The target was an NAD(P)H-binding protein from Bacillales.

Target sequence: MDPVSVGEALAHQDAAIIAAGHAGQGEEFVRIVDNIITQCEFQPSFSGRVWIMGGAGLLGIPYTDLIGNNLPGFPPEYKNHNRNIERLQQTQLDWSIMCPGTMIDSIEHPDPVHLHVTTETLPIPIPEMIKEYSEADIARHLFSRLQELDVAYDDVAKCMLDHIELGGSFKRKRVGLAYQSDILVHRGEGR

Starting minibinder sequence: MSEIRNIKDEDGDEVEFIDLKYKGRRVALAQDPVDDEDGDDEEDREERRLAKRIMEYIEEENER

Predicted starting complex, target first:
Amino acid sequence: MDPVSVGEALAHQDAAIIAAGHAGQGEEFVRIVDNIITQCEFQPSFSGRVWIMGGAGLLGIPYTDLIGNNLPGFPPEYKNHNRNIERLQQTQLDWSIMCPGTMIDSIEHPDPVHLHVTTETLPIPIPEMIKEYSEADIARHLFSRLQELDVAYDDVAKCMLDHIELGGSFKRKRVGLAYQSDILVHRGEGR
Amino acid sequence: MSEIRNIKDEDGDEVEFIDLKYKGRRVALAQDPVDDEDGDDEEDREERRLAKRIMEYIEEENER
Repeated sequence: MDPVSVGEALAHQDAAIIAAGHAGQGEEFVRIVDNIITQCEFQPSFSGRVWIMGGAGLLGIPYTDLIGNNLPGFPPEYKNHNRNIERLQQTQLDWSIMCPGTMIDSIEHPDPVHLHVTTETLPIPIPEMIKEYSEADIARHLFSRLQELDVAYDDVAKCMLDHIELGGSFKRKRVGLAYQSDILVHRGEGR
Repeated sequence: MSEIRNIKDEDGDEVEFIDLKYKGRRVALAQDPVDDEDGDDEEDREERRLAKRIMEYIEEENER
């Protein structure tokens, strides 16, 4: 990738949203993202505000020191997202990483839902007992629940744009999204 | 309004930068270019479809 042309594209921009590449490209993906991040750092007229696409496997698993990308059975290419966050952490950029599950065109649920937004950890309820599980059992638990992380493209886009400003609440955060149904909220259990 | 810049790396892969304006802010959107031979939105990767929805969201907000 030509770094001069990337730098020119970033000149005088108030923010950037990086939705290029995917983890399956291997080293190429990491190089694409690294090149863009480098130009974000060195373009003096760029604001420093950047959204990068990641995945839910970057989010912390409550009650553990683990993330999904490091669990047994998860595709090894997802670790390329780990490399991208490590690169971002070396910068002074006002970055955020959008960490959705599978993105879908629309929600086809019969009940009203609301969007639950978290930083750093998975946005679905995780039982405290998971801390006693082996890594393999944690992986099996999460694999059985992946559909709970399905999220509409429109809601991801809105979240990123609602939080496009410098110095916001998602500065240097991983961001997770999941729907909670109104039925679960009305069950009288914790929220 | 939007300006597209296609940037090609050593391996021939391209990244499009689209210059958008949202609520008075300039926003650079980077995405993978469309392969015209495919032509079908259902074959687009998730990131391409997200980029499309971001642009649509911005257009709707700008028309408000």

All structures and binding outcomes described here were computed by a model, and none was measured.

The first candidate carried I7L, D9M, R26Y and A28L and was predicted to match its parent, the starting design. In the binder's first strand, L7 added target V4 to its contacts with S5 and V6, while M9 left target M1 for V6, I32 and N35. In the third strand, Y26 lost target H12, and L28 reached A9 and L10 but gave up a hydrogen bond to Q13. Both kept their backbone pairing with the target, which may explain the tolerance. The edits were not kept.

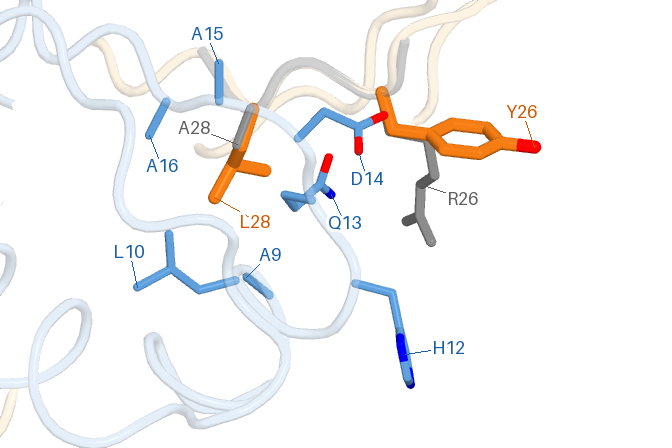
A28L and R26Y near target A9, L10 and H12 to A16, with old side chains gray, new ones orange and target residues blue. Here and below, any dashes link polar atoms that lie close in one sampled model; the text counts only contacts that most of the models share.

From what the model said, R5K, I7L, E10A and R49H together likely had no effect on binding. Binder R5 had touched target A9 and hydrogen-bonded to the backbone of E8, whereas K5 found no lasting partner. L7 retained only target S5, and loop residue A10 settled against M1. On the binder's helix, H49 stayed against target Y153 but lost the salt bridge to D105. The lost polar contacts seemed dispensable, and the parent remained.

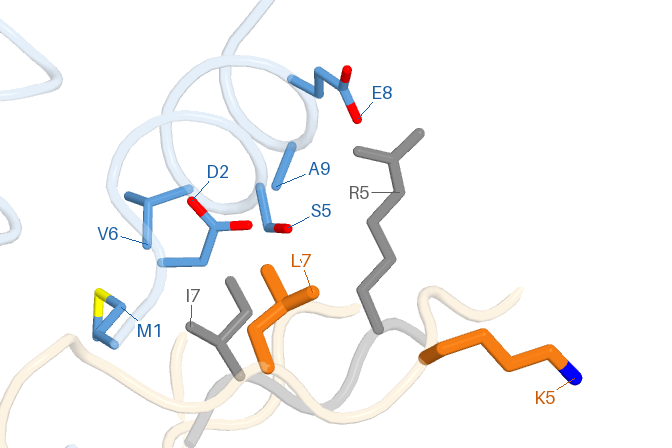
I7L and R5K beside target S5, V6, E8 and A9.

In the predictions, V15I appeared to be neutral. This second-strand side chain moved from target M1 and A20 to I32 and I36. One set of nonpolar contacts replaced another, plausibly an even trade, and the parent kept valine.

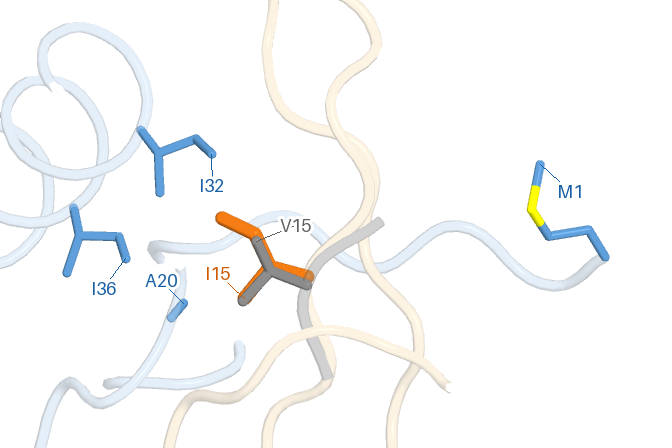
V15I among target M1, A20, I32 and I36.

The candidate carrying I54T was also expected to bind about as well as the parent. From the binder's helix, I54 had reached target I17, A157 and L161, while the smaller, more polar threonine touched only A157. Binder L50 picked up target M160, perhaps offsetting the loss. The edit was not adopted.

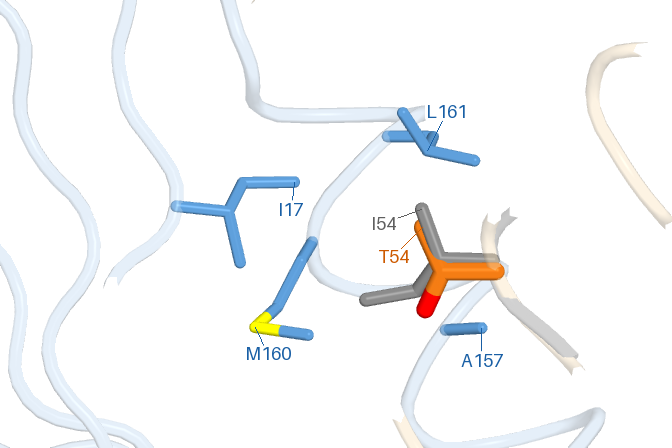
I54T near target I17, A157, M160 and L161.

By the model's account, R5L, Y22Q, L29F and R45K together likely diminished binding by a large margin. L5 kept target A9 without the hydrogen bond to E8. Q22 only grazed target L161, where tyrosine had rested, and K45 lost arginine's contact with target H22. In the third strand, F29 touched target A19 as well as I17, while binder I54 lost I17. The bulkier ring may have disturbed how strand and helix fitted together, but no single edit could be blamed. All were discarded.

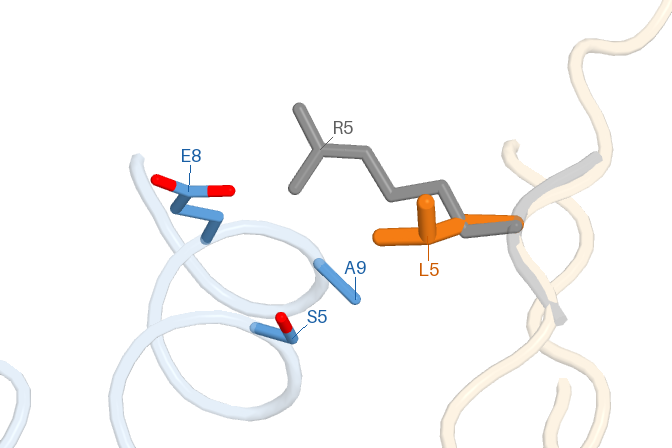
R5L beside target S5, E8 and A9.

D11F appeared to leave predicted binding unchanged. The aspartate, in a binder loop, had formed a salt bridge with target R31, and phenylalanine lay against that arginine instead. An aromatic ring can pair favorably with arginine, so it may have replaced what the charge supplied. The parent stood.

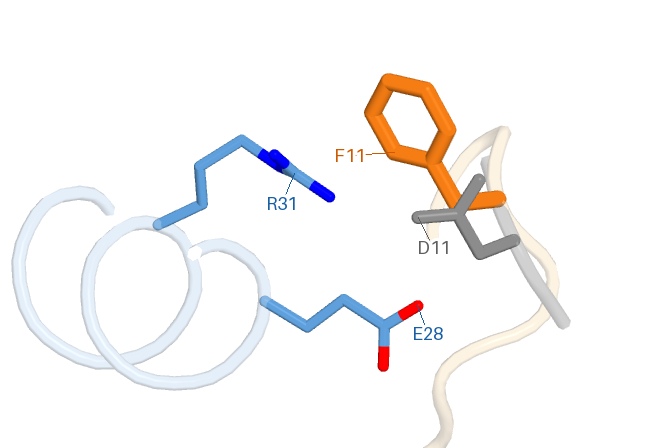
D11F near target E28 and R31.

The binder carrying L29P was predicted to fall far below the parent. Leucine had rested against target I17, which proline scarcely reached. Position 29 also lay between binder A28 and A30, whose backbones paired with the target. Proline lacks an amide hydrogen and fits poorly within a strand, so it probably strained this segment as well as removing a hydrophobic contact. Leucine was retained.

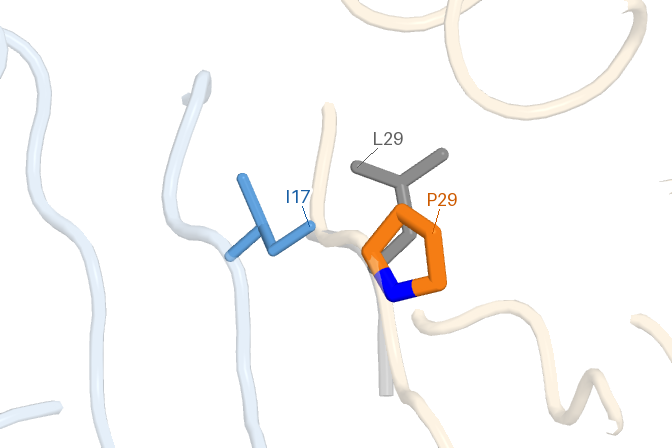
L29P next to target I17.

According to the model, R26I likely made no difference to binding. Isoleucine lost the arginine's contacts with target H12 and Q13 but preserved the backbone hydrogen bonds to D14 and A15. As with tyrosine earlier, this suggested that the position contributed mainly through its backbone. The edit was not carried forward.

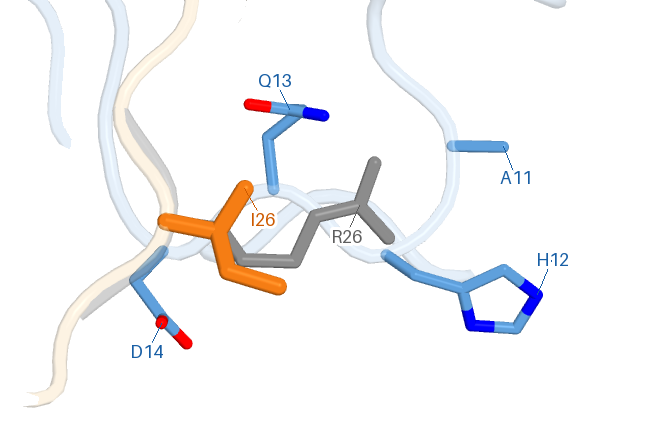
R26I alongside target A11, H12, Q13 and D14.

The combination of F17Y, R25W, A28E and R53G appeared neutral in the predictions. Y17 held target V6 and A9 but lost I36. W25 gave up the salt bridge to target E165 and touched I164, and the new glutamate at binder position 28 hydrogen-bonded to target Q13 with its backbone pairing intact. G53 lost the salt bridge to target D154 and the contact with Y153. Neither bridge seemed essential, although new contacts from binder L50 and I54 to target M160 may have compensated. The parent was unchanged.

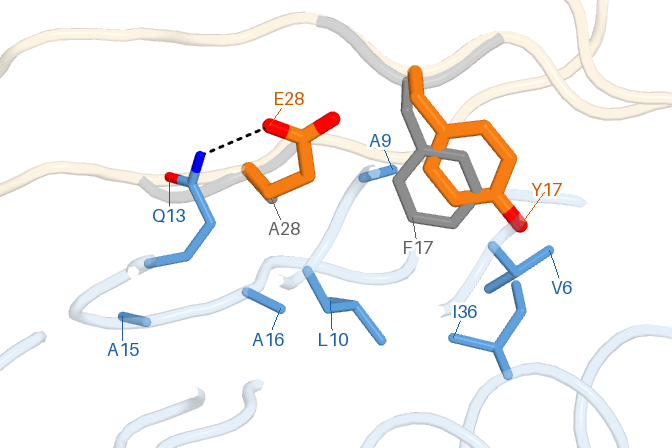
A28E and F17Y near target V6, A9, Q13, A16 and I36.

The candidate carrying D9T was predicted to outperform the parent. At this first-strand position, aspartate had touched target M1, whereas threonine lay against N35 and hydrogen-bonded to it. Threonine suits a strand and offers a hydroxyl without a charge, and either property could have helped. Methionine had also reached N35 in a neutral set of edits, so proximity alone was probably not enough. This candidate became the parent.

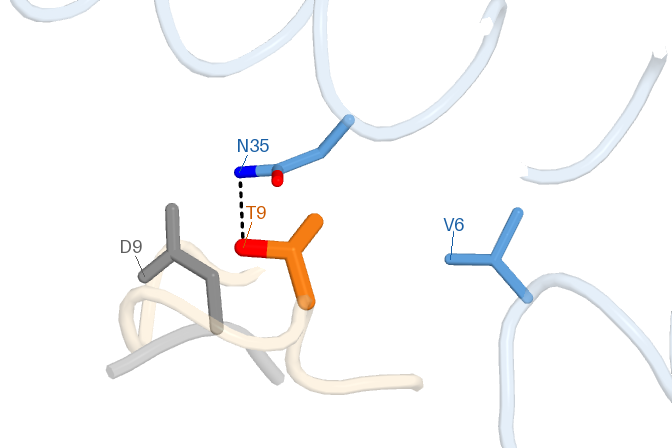
D9T near target V6 and N35, with the old binder laid onto the new pose.

From the model's output, F17Y, Y22F, Q31D and R45S together likely weakened binding. Y17 again lost target I36, while F22 preserved the contact with L161. Binder positions 31 and 45 made only glancing contacts before and after, and binder R49 lost its salt bridge to target D105. Since the I36 contact and that bridge had each been lost in neutral candidates, the contacts did not clearly explain the decline. The D9T parent stayed.

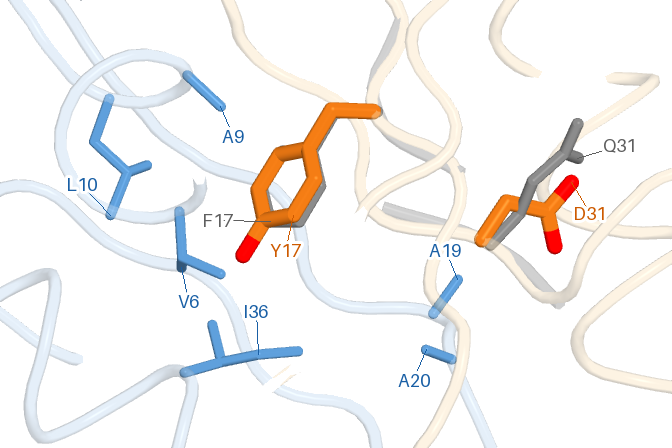
F17Y and Q31D with target V6, A9, L10, A19, A20 and I36.

In the model, D13R, A28V, E46Q and E47L appeared to boost binding. In the parent, second-strand D13 had bridged to target R31 but sat close to the like charge of target E28. R13 formed a salt bridge with that glutamate instead. V28 kept the backbone pairing, though the hydrogen bond to target Q13 went. On the helix, Q46 preserved the hydrogen bond to the backbone of target M103, and L47 moved from target A19 to H22 and M53. Binder T9 now hydrogen-bonded to target E28.

Better charge matching and added hydrophobic contact were plausible causes, but no edit was tested alone. All four joined D9T in the new parent.

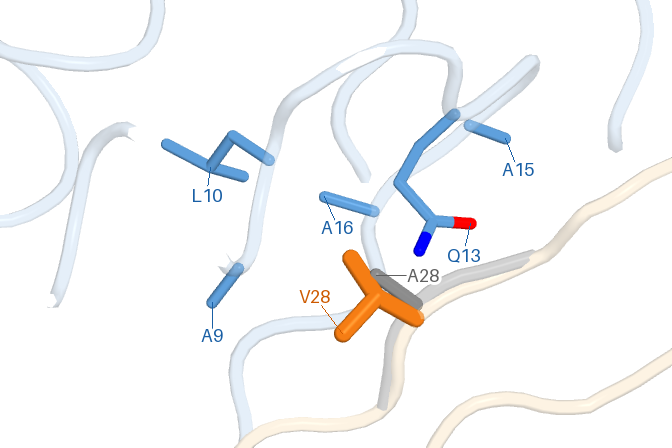
A28V beside target A9, L10, Q13, A15 and A16.

The candidate with E10L, Y22I, L50E and I54L was expected to bind less well than this parent. L10 lost a salt bridge to target R31, while I22 still touched L161. Binder L50 had filled a largely hydrophobic patch of target M53, M103, Y153, V156 and A157, which glutamate hardly entered. L54 took over that patch, and binder D41 and E43 lost target H22. This suggested that the helix had shifted to avoid burying a charge, although L50E was not isolated. The set was dropped.

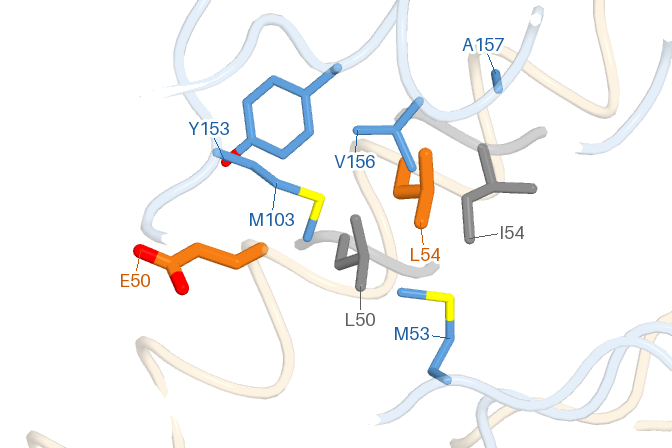
I54L and L50E at target M53, M103, Y153, V156 and A157, with the old binder laid onto the new pose.

Going by the model, Y57L likely had no effect on binding. Late in the binder's helix, leucine maintained tyrosine's contacts with target K158 and L161 and added A157. A nonpolar side chain seemed sufficient here, without a ring or hydroxyl. The parent kept tyrosine.

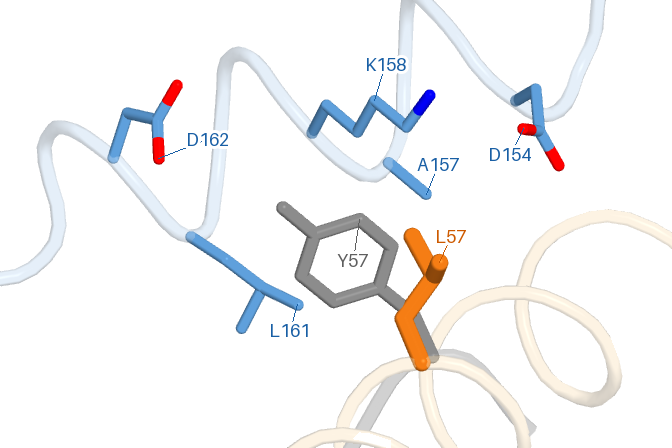
Y57L near target A157, K158 and L161.

A51M appeared to be neutral for predicted binding. The helix alanine had no stable contact with the target, and methionine extended to target I17 and A19. Meanwhile, binder T9 lost its hydrogen bond to target E28 and binder V27 lost target A15, which may have cancelled any benefit. The edit was not kept.

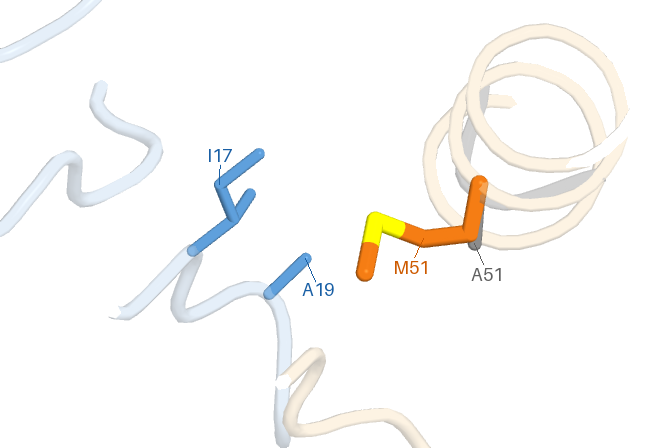
A51M beside target I17 and A19.

The best design overall carried D9T, D13R, A28V, E46Q and E47L. It was predicted to bind better than the start, with a confidently modelled interface.

Final sequence: MSEIRNIKTEDGREVEFIDLKYKGRRVVLAQDPVDDEDGDDEEDRQLRRLAKRIMEYIEEENER

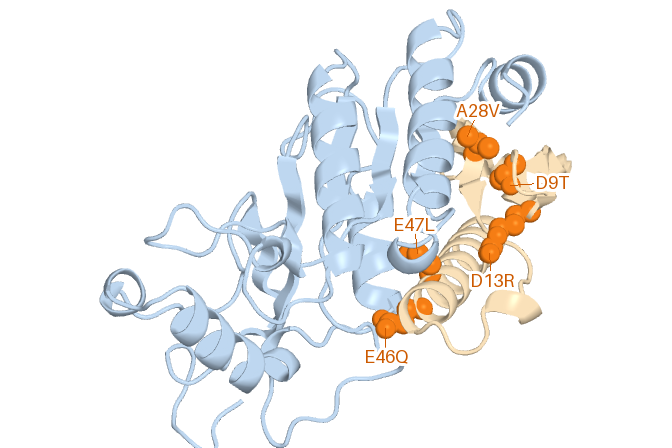
The whole final complex, with the target pale blue, the binder pale orange and the side chains that differ from the start as orange spheres.

The predictions favored a binder that paired backbone to backbone with target D14 to A20, through binder positions 26, 28 and 30. Side chains at 26 and 28 could vary, but leucine was preferred at 29, against target I17. Proline there was strongly disfavored, and phenylalanine was suspect. On the helix, the favored arrangement placed hydrophobic L50 in the patch around target M53, M103 and Y153, with L47 against target H22 and M53. Positions 54 and 57 were more forgiving, accepting threonine and leucine respectively.

Near target E28, I32 and N35, the predictions favored threonine at binder position 9, the only gain traced to a single edit. Arginine at 13, opposite target E28, belonged to the other improvement. Several exposed salt bridges appeared expendable, and larger nonpolar side chains at 11, 15 and 51 brought no predicted gain. Besides disrupting the paired strand, the changes to treat cautiously were a charge at 50 and replacement of binder Y22 against target L161, both seen only in combined edits that lowered predicted binding.